Substitutions in a minibinder against a putative NUDIX hydrolase

The binder covers a stretch of β-sheet on a putative NUDIX-family hydrolase from Verrucomicrobiota, along with neighbouring loops, short helices and the C-terminal tail. This surface mixes aromatic rings with charges of both signs. Structures and outcomes here are computed rather than measured, so every effect on binding is a prediction.

Target sequence: MKHRISAGAFVLDQDRILLVRHKKEGSYDFWVAPGGGVIGTESLLQAAKREVKEETGIDVEPLRPVCMEEFYDPKTRHIKTWVLCKLEGGCLSVEADEAVQEHIVEARFFSEEEIKKERMDVYPAFIRTKIWEDLAFSQQNIEHIGIHEAKYF

Starting binder, 64 residues in three helices: MRTFKEIFKEKVQNEGLDRDEALQAGREILEEMRGEFENEEEYQLVKDYFFTDFSYLYELAKEN

Predicted starting complex, target first:
Amino acid sequence: MKHRISAGAFVLDQDRILLVRHKKEGSYDFWVAPGGGVIGTESLLQAAKREVKEETGIDVEPLRPVCMEEFYDPKTRHIKTWVLCKLEGGCLSVEADEAVQEHIVEARFFSEEEIKKERMDVYPAFIRTKIWEDLAFSQQNIEHIGIHEAKYF
Amino acid sequence: MRTFKEIFKEKVQNEGLDRDEALQAGREILEEMRGEFENEEEYQLVKDYFFTDFSYLYELAKEN
């Protein structure tokens, strides 16, 4: 069985989190939190930091995992860890080759209220409802979101 | 019954889909398969994964 290990980032600034917009005219238009696969020997926290920089130009301090998504299909176990990150610097830019290749056309910080009102799809979907308590600095638990088998994926 | 990954790979390869076409096709395939997943929570989890790790899934679908 193959294992896919990835990290996503919830980049926090003034009670807002960073989302990137993937858009292709006539095809799709949605927001997603930055992230991607772990490379080489880097940690999950390092992967979250790297992906944010590659996709958005932003420098962050990764603080802690806040939730893990885990499931498997017949060929692969999928593990994605979402990492709370603190904004440290940099300027928002989607001009890097990695962002352009993925059709990332915009990066923006959203409040919880803005996400709840957003009519376009936002991924992961659970950020509309429950993750905001887990982003509080006082929270110490890591939520595990998992199913034992997604047989038809 | 075939899995999403099997259906997606076949469509990407047989139709020669580029990345944008594949993203749209995969979204449509997942929606059509919604009732094949055990429950809504499983559907939303795999849908979140599709959109948050799409580049990997597209490269995987192109492999022979």

Binder F4 and K5 make backbone hydrogen bonds to the target's tail, which ends in Y152 and F153. Helix 2 lies against target Y28 and F30, while helix 3 crosses the sheet. Each mutant is compared with the reference, the best design up to that point.

R19P with E42L ranks far lower than the start. Binder R19 had hydrogen-bonded to the backbone of target E102, and binder E42 had rested on target I147 and A150. The mutant cannot be placed reliably, so neither substitution can be singled out.

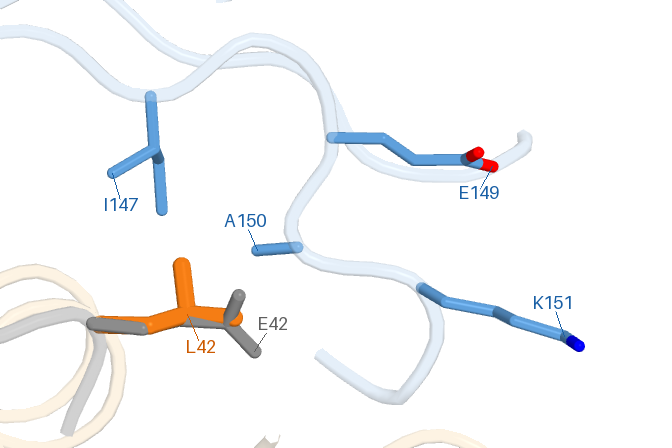
E42L beside target I147 and A150, with the old side chain gray, the new one orange and target residues blue. Only one of the repeated predictions is pictured each time, with dashes for its possible hydrogen bonds; the text goes by what most predictions agree on, which may be fewer bonds.

D20K with T52E ranks lower. Lysine gives up the aspartate's salt bridge to target K24 and hydrogen bonds to target Y28 and H103. In helix 3, glutamate loses the threonine's contacts with target V32, K80 and W82 and approaches target E69. Both now face like charges, a plausible cost.

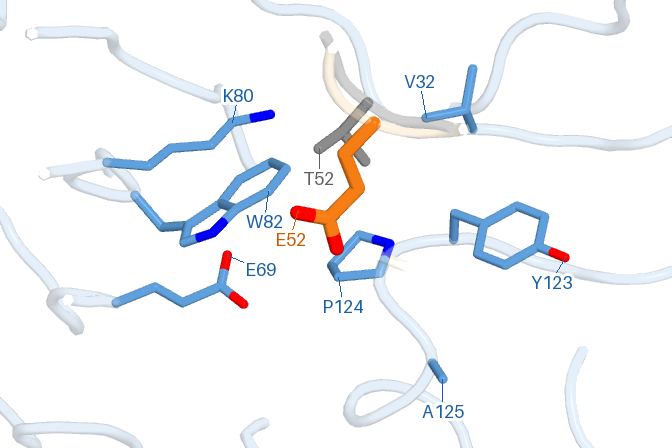
T52E among target V32, E69, K80 and W82.

The F4K, Y56Q mutant ranks far lower, with no dependable binding mode. Binder F4 had packed against target F153, and binder Y56 against target R4. Flexible polar side chains may replace those broad rings poorly.

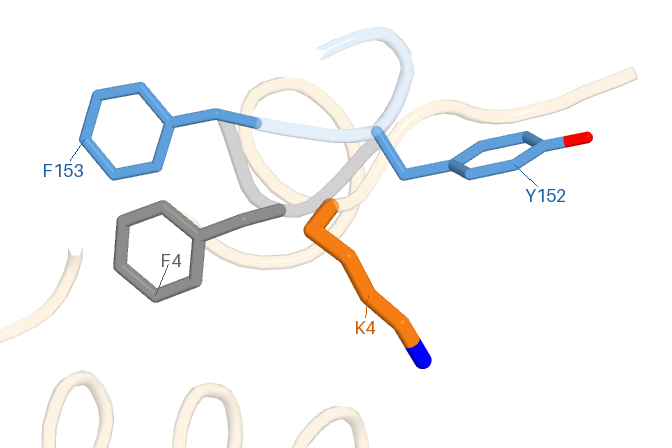
F4K beside target Y152 and F153.

R19Y with F51A ranks higher and becomes the reference. The tyrosine in helix 2 drops the arginine's hydrogen bond but lies against both E102 and H103 of the target. The alanine in helix 3 keeps target Y123 and leaves target F30, while binder D53 gains a hydrogen bond to target S6. Either substitution could account for the gain.

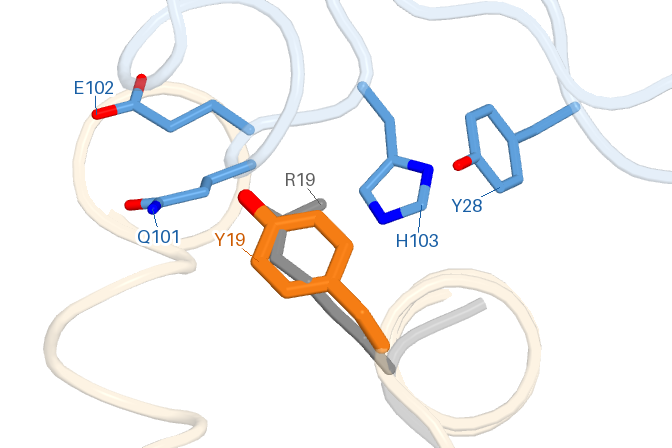
R19Y beside target E102 and H103.

Combining T3V and R27L gives a far lower rank and an uncertain placement. Binder T3 had touched the target's tail, and binder R27 had lain across target Y28 and F30 while pairing with target D121. Leucine cannot supply that salt bridge, which may contribute.

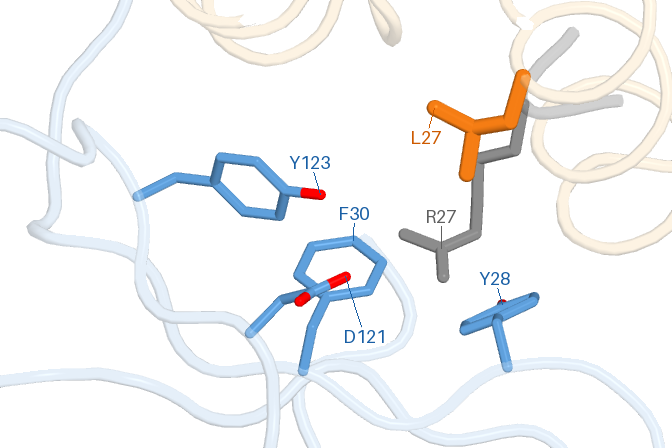
R27L near target Y28, F30 and D121.

Y19M with D48N ranks lower. Methionine still meets target E102 and H103, and asparagine keeps the hydrogen bond to the backbone of target A125 while removing a negative charge near target E69. These local contacts do not explain the drop, though some packing is lost elsewhere.

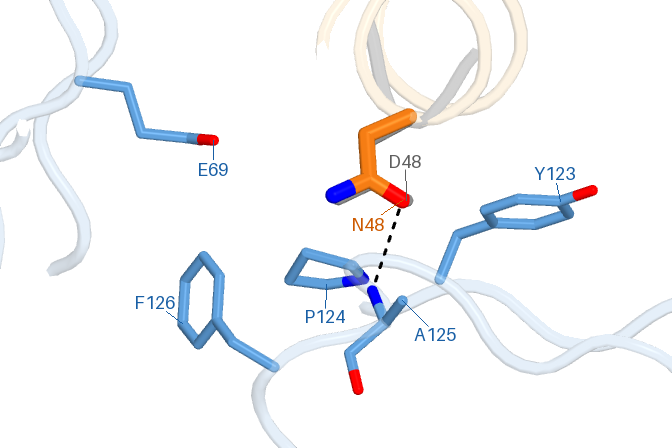
D48N near target E69, P124 and A125.

Together, K5R, Y19T, D20E and L45K rank lower. Arginine preserves the salt bridge to target D73, and threonine hydrogen-bonds to target Q101 and H103. However, the longer acid at binder position 20 loses the aspartate's polar bonds, and lysine at 45 leaves target E69 and F71 for H148. The losses may outweigh the new bonds.

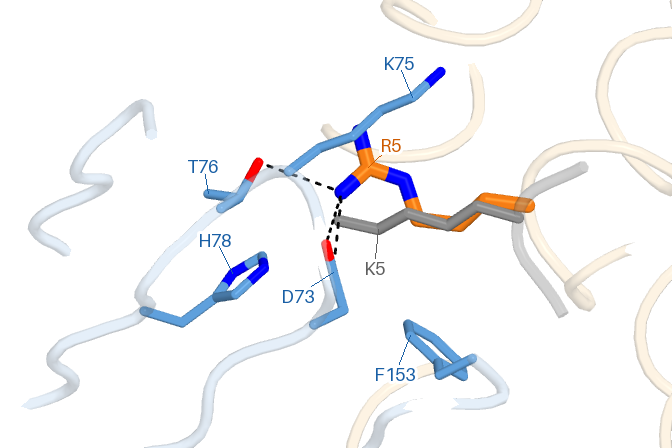
K5R near target D73, T76 and H78.

Pairing D48N with L57M also ranks lower. Asparagine again holds target P124 and A125, and methionine touches target F153 as leucine did. Binder D53 loses its bonds to target S6 and K80, so the cost may lie in how helix 3 sits on the sheet.

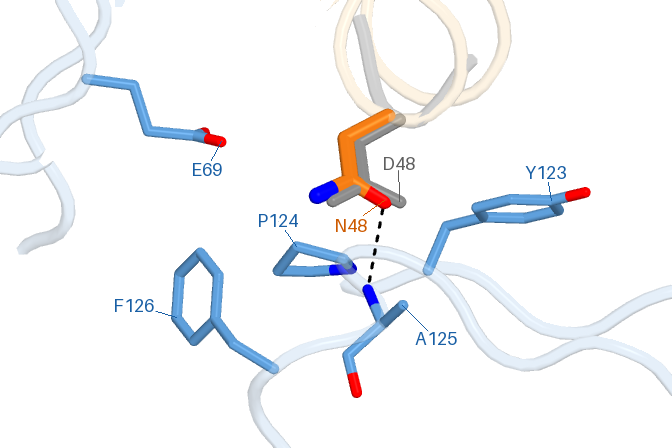
D48N with target E69 and the stretch from Y123 to F126.

A mutant carrying L23D, Q24R, Q44T and L45M ranks far lower and finds no clear position on the target. Binder L23 had rested on target Y28 and F30, binder Q44 on target A125, and binder L45 on target E69 and F71. Putting a carboxylate against two aromatic rings is a likely penalty, though it is not tested alone.

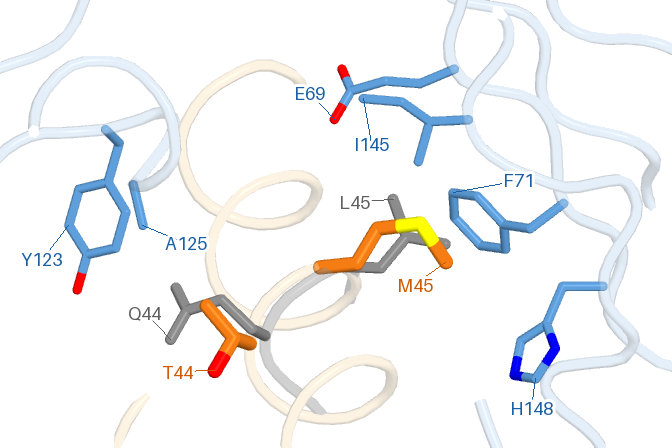
L45M and Q44T near target E69, F71 and A125.

L23Q with A51L ranks far lower, and the modelled complex is unreliable. Glutamine brings a polar amide to target Y28 and F30, while leucine adds branched bulk where alanine met target Y123. Either could disturb this aromatic patch.

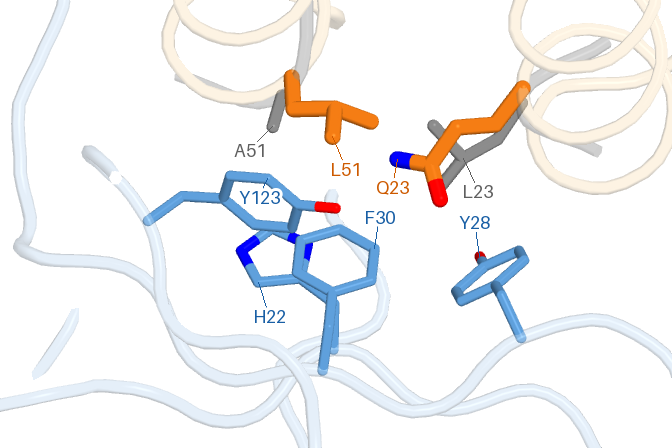
L23Q and A51L beside target Y28, F30 and Y123.

With Y19Q, E36P, V46A and Y49F, the design ranks far lower and its docking is uncertain. Binder Y49 loses the hydroxyl that could bond to target H78, alanine offers target F153 less surface than valine, and the ring against target H103 is gone. Proline may also distort the end of helix 2.

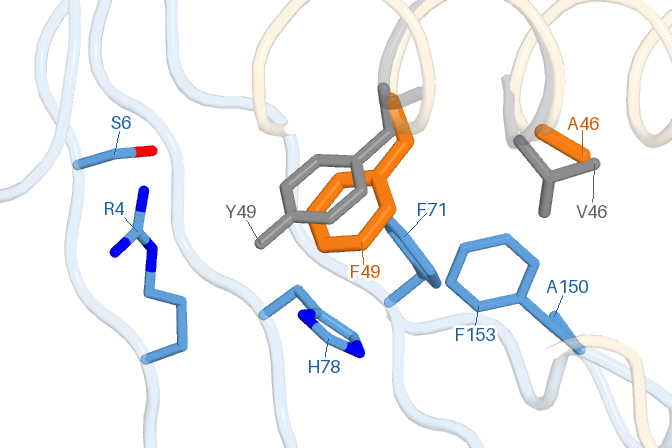
Y49F and V46A near target F71, H78 and F153.

Q24E with F37I ranks far lower, again without a trustworthy complex. Binder Q24 had only grazed target S27 and Y28, whereas binder F37, in the loop before helix 3, had met both rings of the target's tail. That makes the lost phenylalanine the likelier cause.

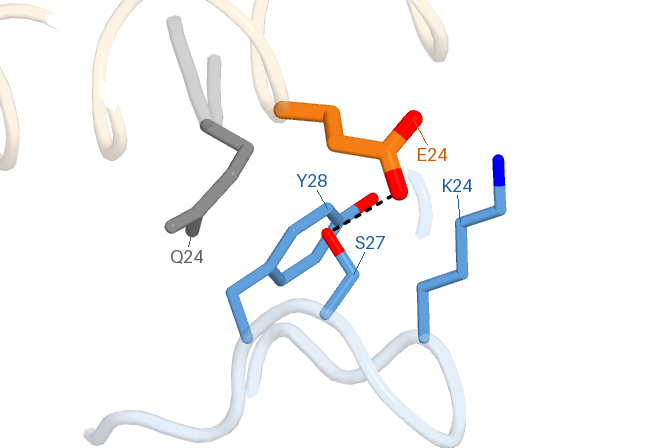
Binder Q24E near target K24, S27 and Y28.

The D20P, S55K mutant ranks higher, and both substitutions carry forward. Proline gives up the aspartate's salt bridge and hydrogen bonds yet stays against target K24, Y28 and H103, and its rigidity may suit the start of helix 2. Lysine reaches target E102, which serine scarcely met, and pairs with target E98. Their contributions cannot be separated.

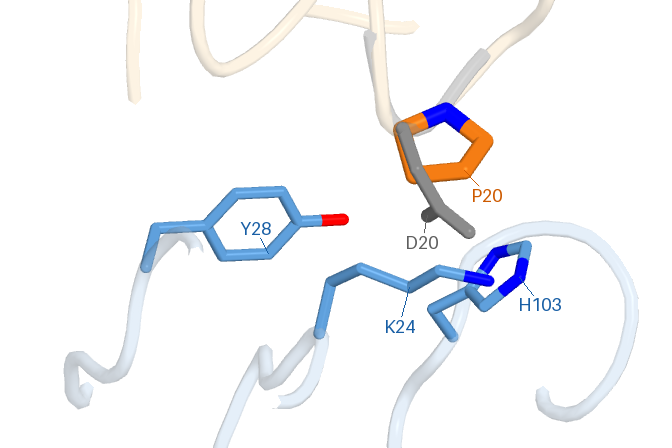
D20P beside target K24, Y28 and H103.

Q24K, K47E, D48N and A51H together rank higher, giving a new reference. The new lysine meets target S27, glutamate hydrogen-bonds to target Y123, and histidine spans target F30 and Y123. Asparagine now hydrogen-bonds to target E69, where aspartate faced a like charge. Since D48N also appeared in two lower-ranking mutants, any benefit from it probably depends on the accompanying substitutions.

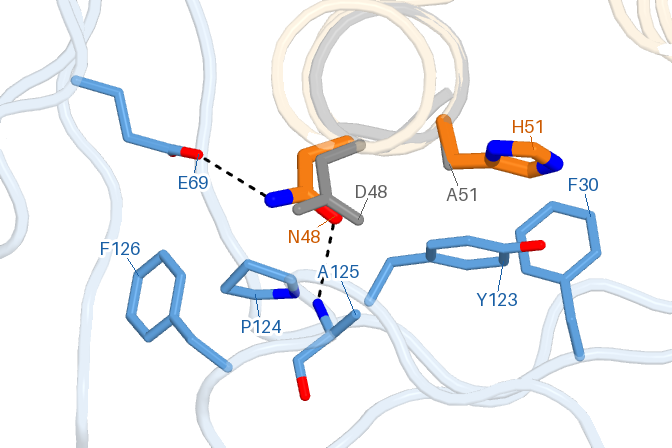
D48N and A51H among target F30, E69 and Y123.

L23H with E42Y ranks far lower, leaving the binder's position unresolved. Binder E42 had touched only target A150. This is another polar replacement for binder L23, strengthening the suspicion that target Y28 and F30 prefer a hydrophobic partner.

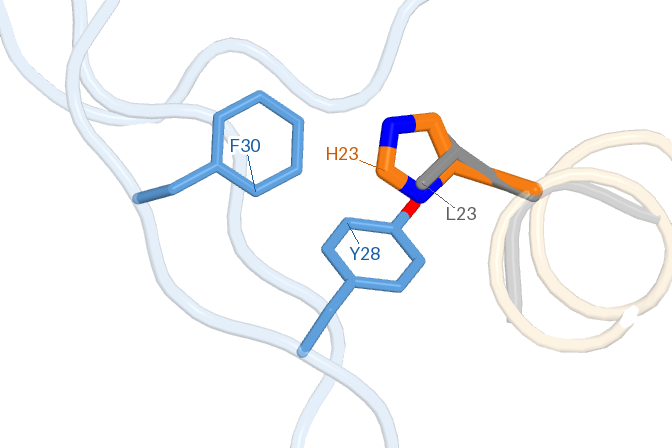
L23H beside target Y28 and F30.

The combination of R2K, F4W, K24E and Y49I ranks about level with the reference, which stays. Binder position 2 remains peripheral, tryptophan keeps the backbone bonds to the tail, and glutamate pairs with target K24. Isoleucine still meets target F71 and H78 but loses the tyrosine's hydrogen bonds. Gains and losses may cancel, and the tolerance of glutamate at binder position 24 casts more suspicion on the earlier F37I.

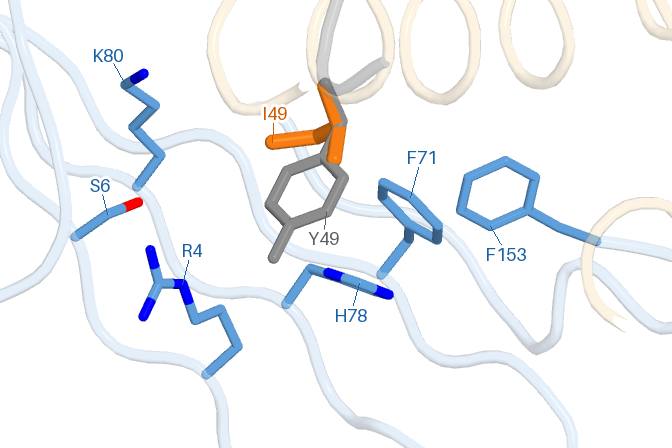
Y49I among target R4, F71, H78 and K80.

H51F with L60P ranks lower. Phenylalanine meets target F30 and Y123 as histidine did, and binder position 60 has no stable target contact either way. Proline may disturb helix 3, where binder Y49 and D53 lose their bonds to target R4, but the ring swap could also matter.

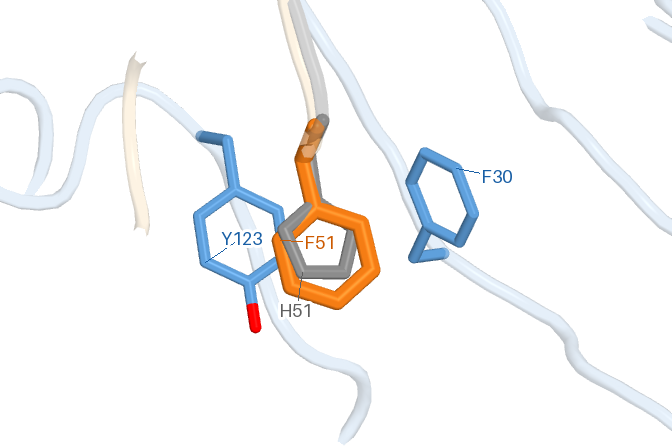
H51F beside target F30 and Y123.

Introducing K5L, H51R, D53E and K55M gives a far lower rank. The new arginine and glutamate keep their predecessors' partners. Leucine, however, loses target D73 and H78, methionine loses target E98, and binder R27 comes away from target Y28, F30 and D121. The missing salt bridges plausibly contribute.

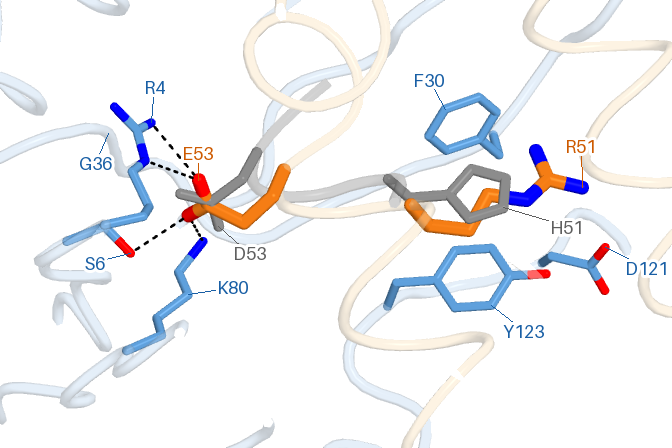
D53E and H51R near target R4, F30, K80 and Y123.

The T3I, F4L, L23E, H51K mutant ranks far lower and yields no convincing complex. Two substitutions alter the packing against the target's tail, and two put charges against target Y28, F30 and Y123. Either region could be responsible.

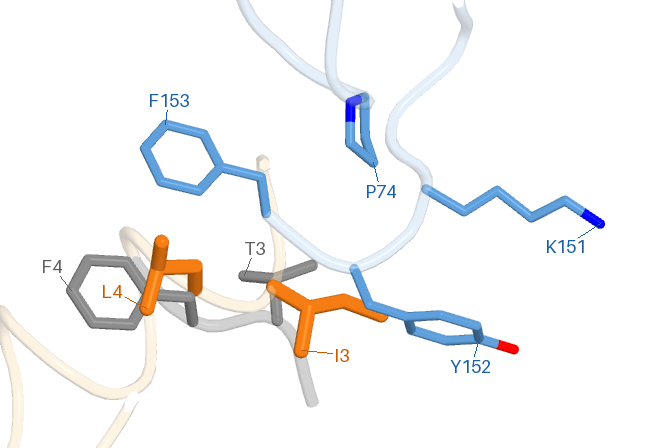
T3I and F4L beside target Y152 and F153.

The best design overall carries R19Y, D20P, Q24K, K47E, D48N, F51H and S55K. It ranks far higher than the start, and its interface is predicted with confidence.

Final sequence: MRTFKEIFKEKVQNEGLDYPEALKAGREILEEMRGEFENEEEYQLVENYFHTDFKYLYELAKEN

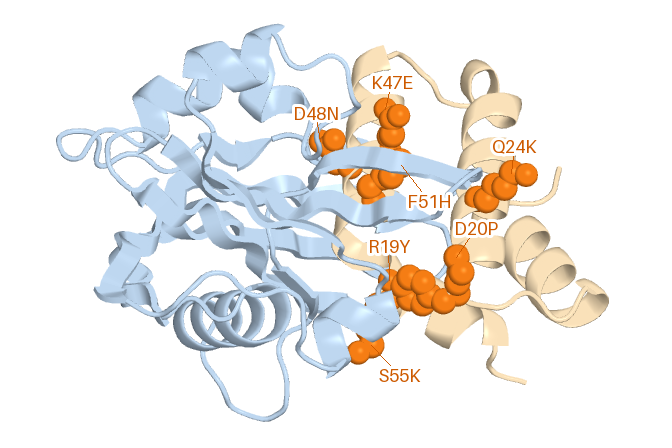
The final complex, with the target pale blue, the binder pale orange and side chains that differ from the start as orange spheres.

The predictions favor a binder that covers two aromatic patches. At the target's tail, that means backbone hydrogen bonds from binder positions 4 and 5, aromatic rings at 4 and 37, and a positive side chain at 5 for target D73. At target Y28, F30 and Y123, it means leucine at binder position 23, arginine at 27 reaching target D121, and histidine or alanine at 51.

Between the patches, the favored design has hydrophobic L45 and V46, with E47, N48, Y49, T52 and D53 supplying polar bonds to target Y123, E69, H78, K80 and R4. At the edge, binder Y19 and P20 lie against target H103, and binder K55 faces target E98 and E102.

The predictions disfavor polar residues at binder position 23, loss of the rings at 4 and 37, like charges facing target K24 or E69, and probably proline late in a helix. Because every mutant combines substitutions, each of these single-position preferences remains an inference.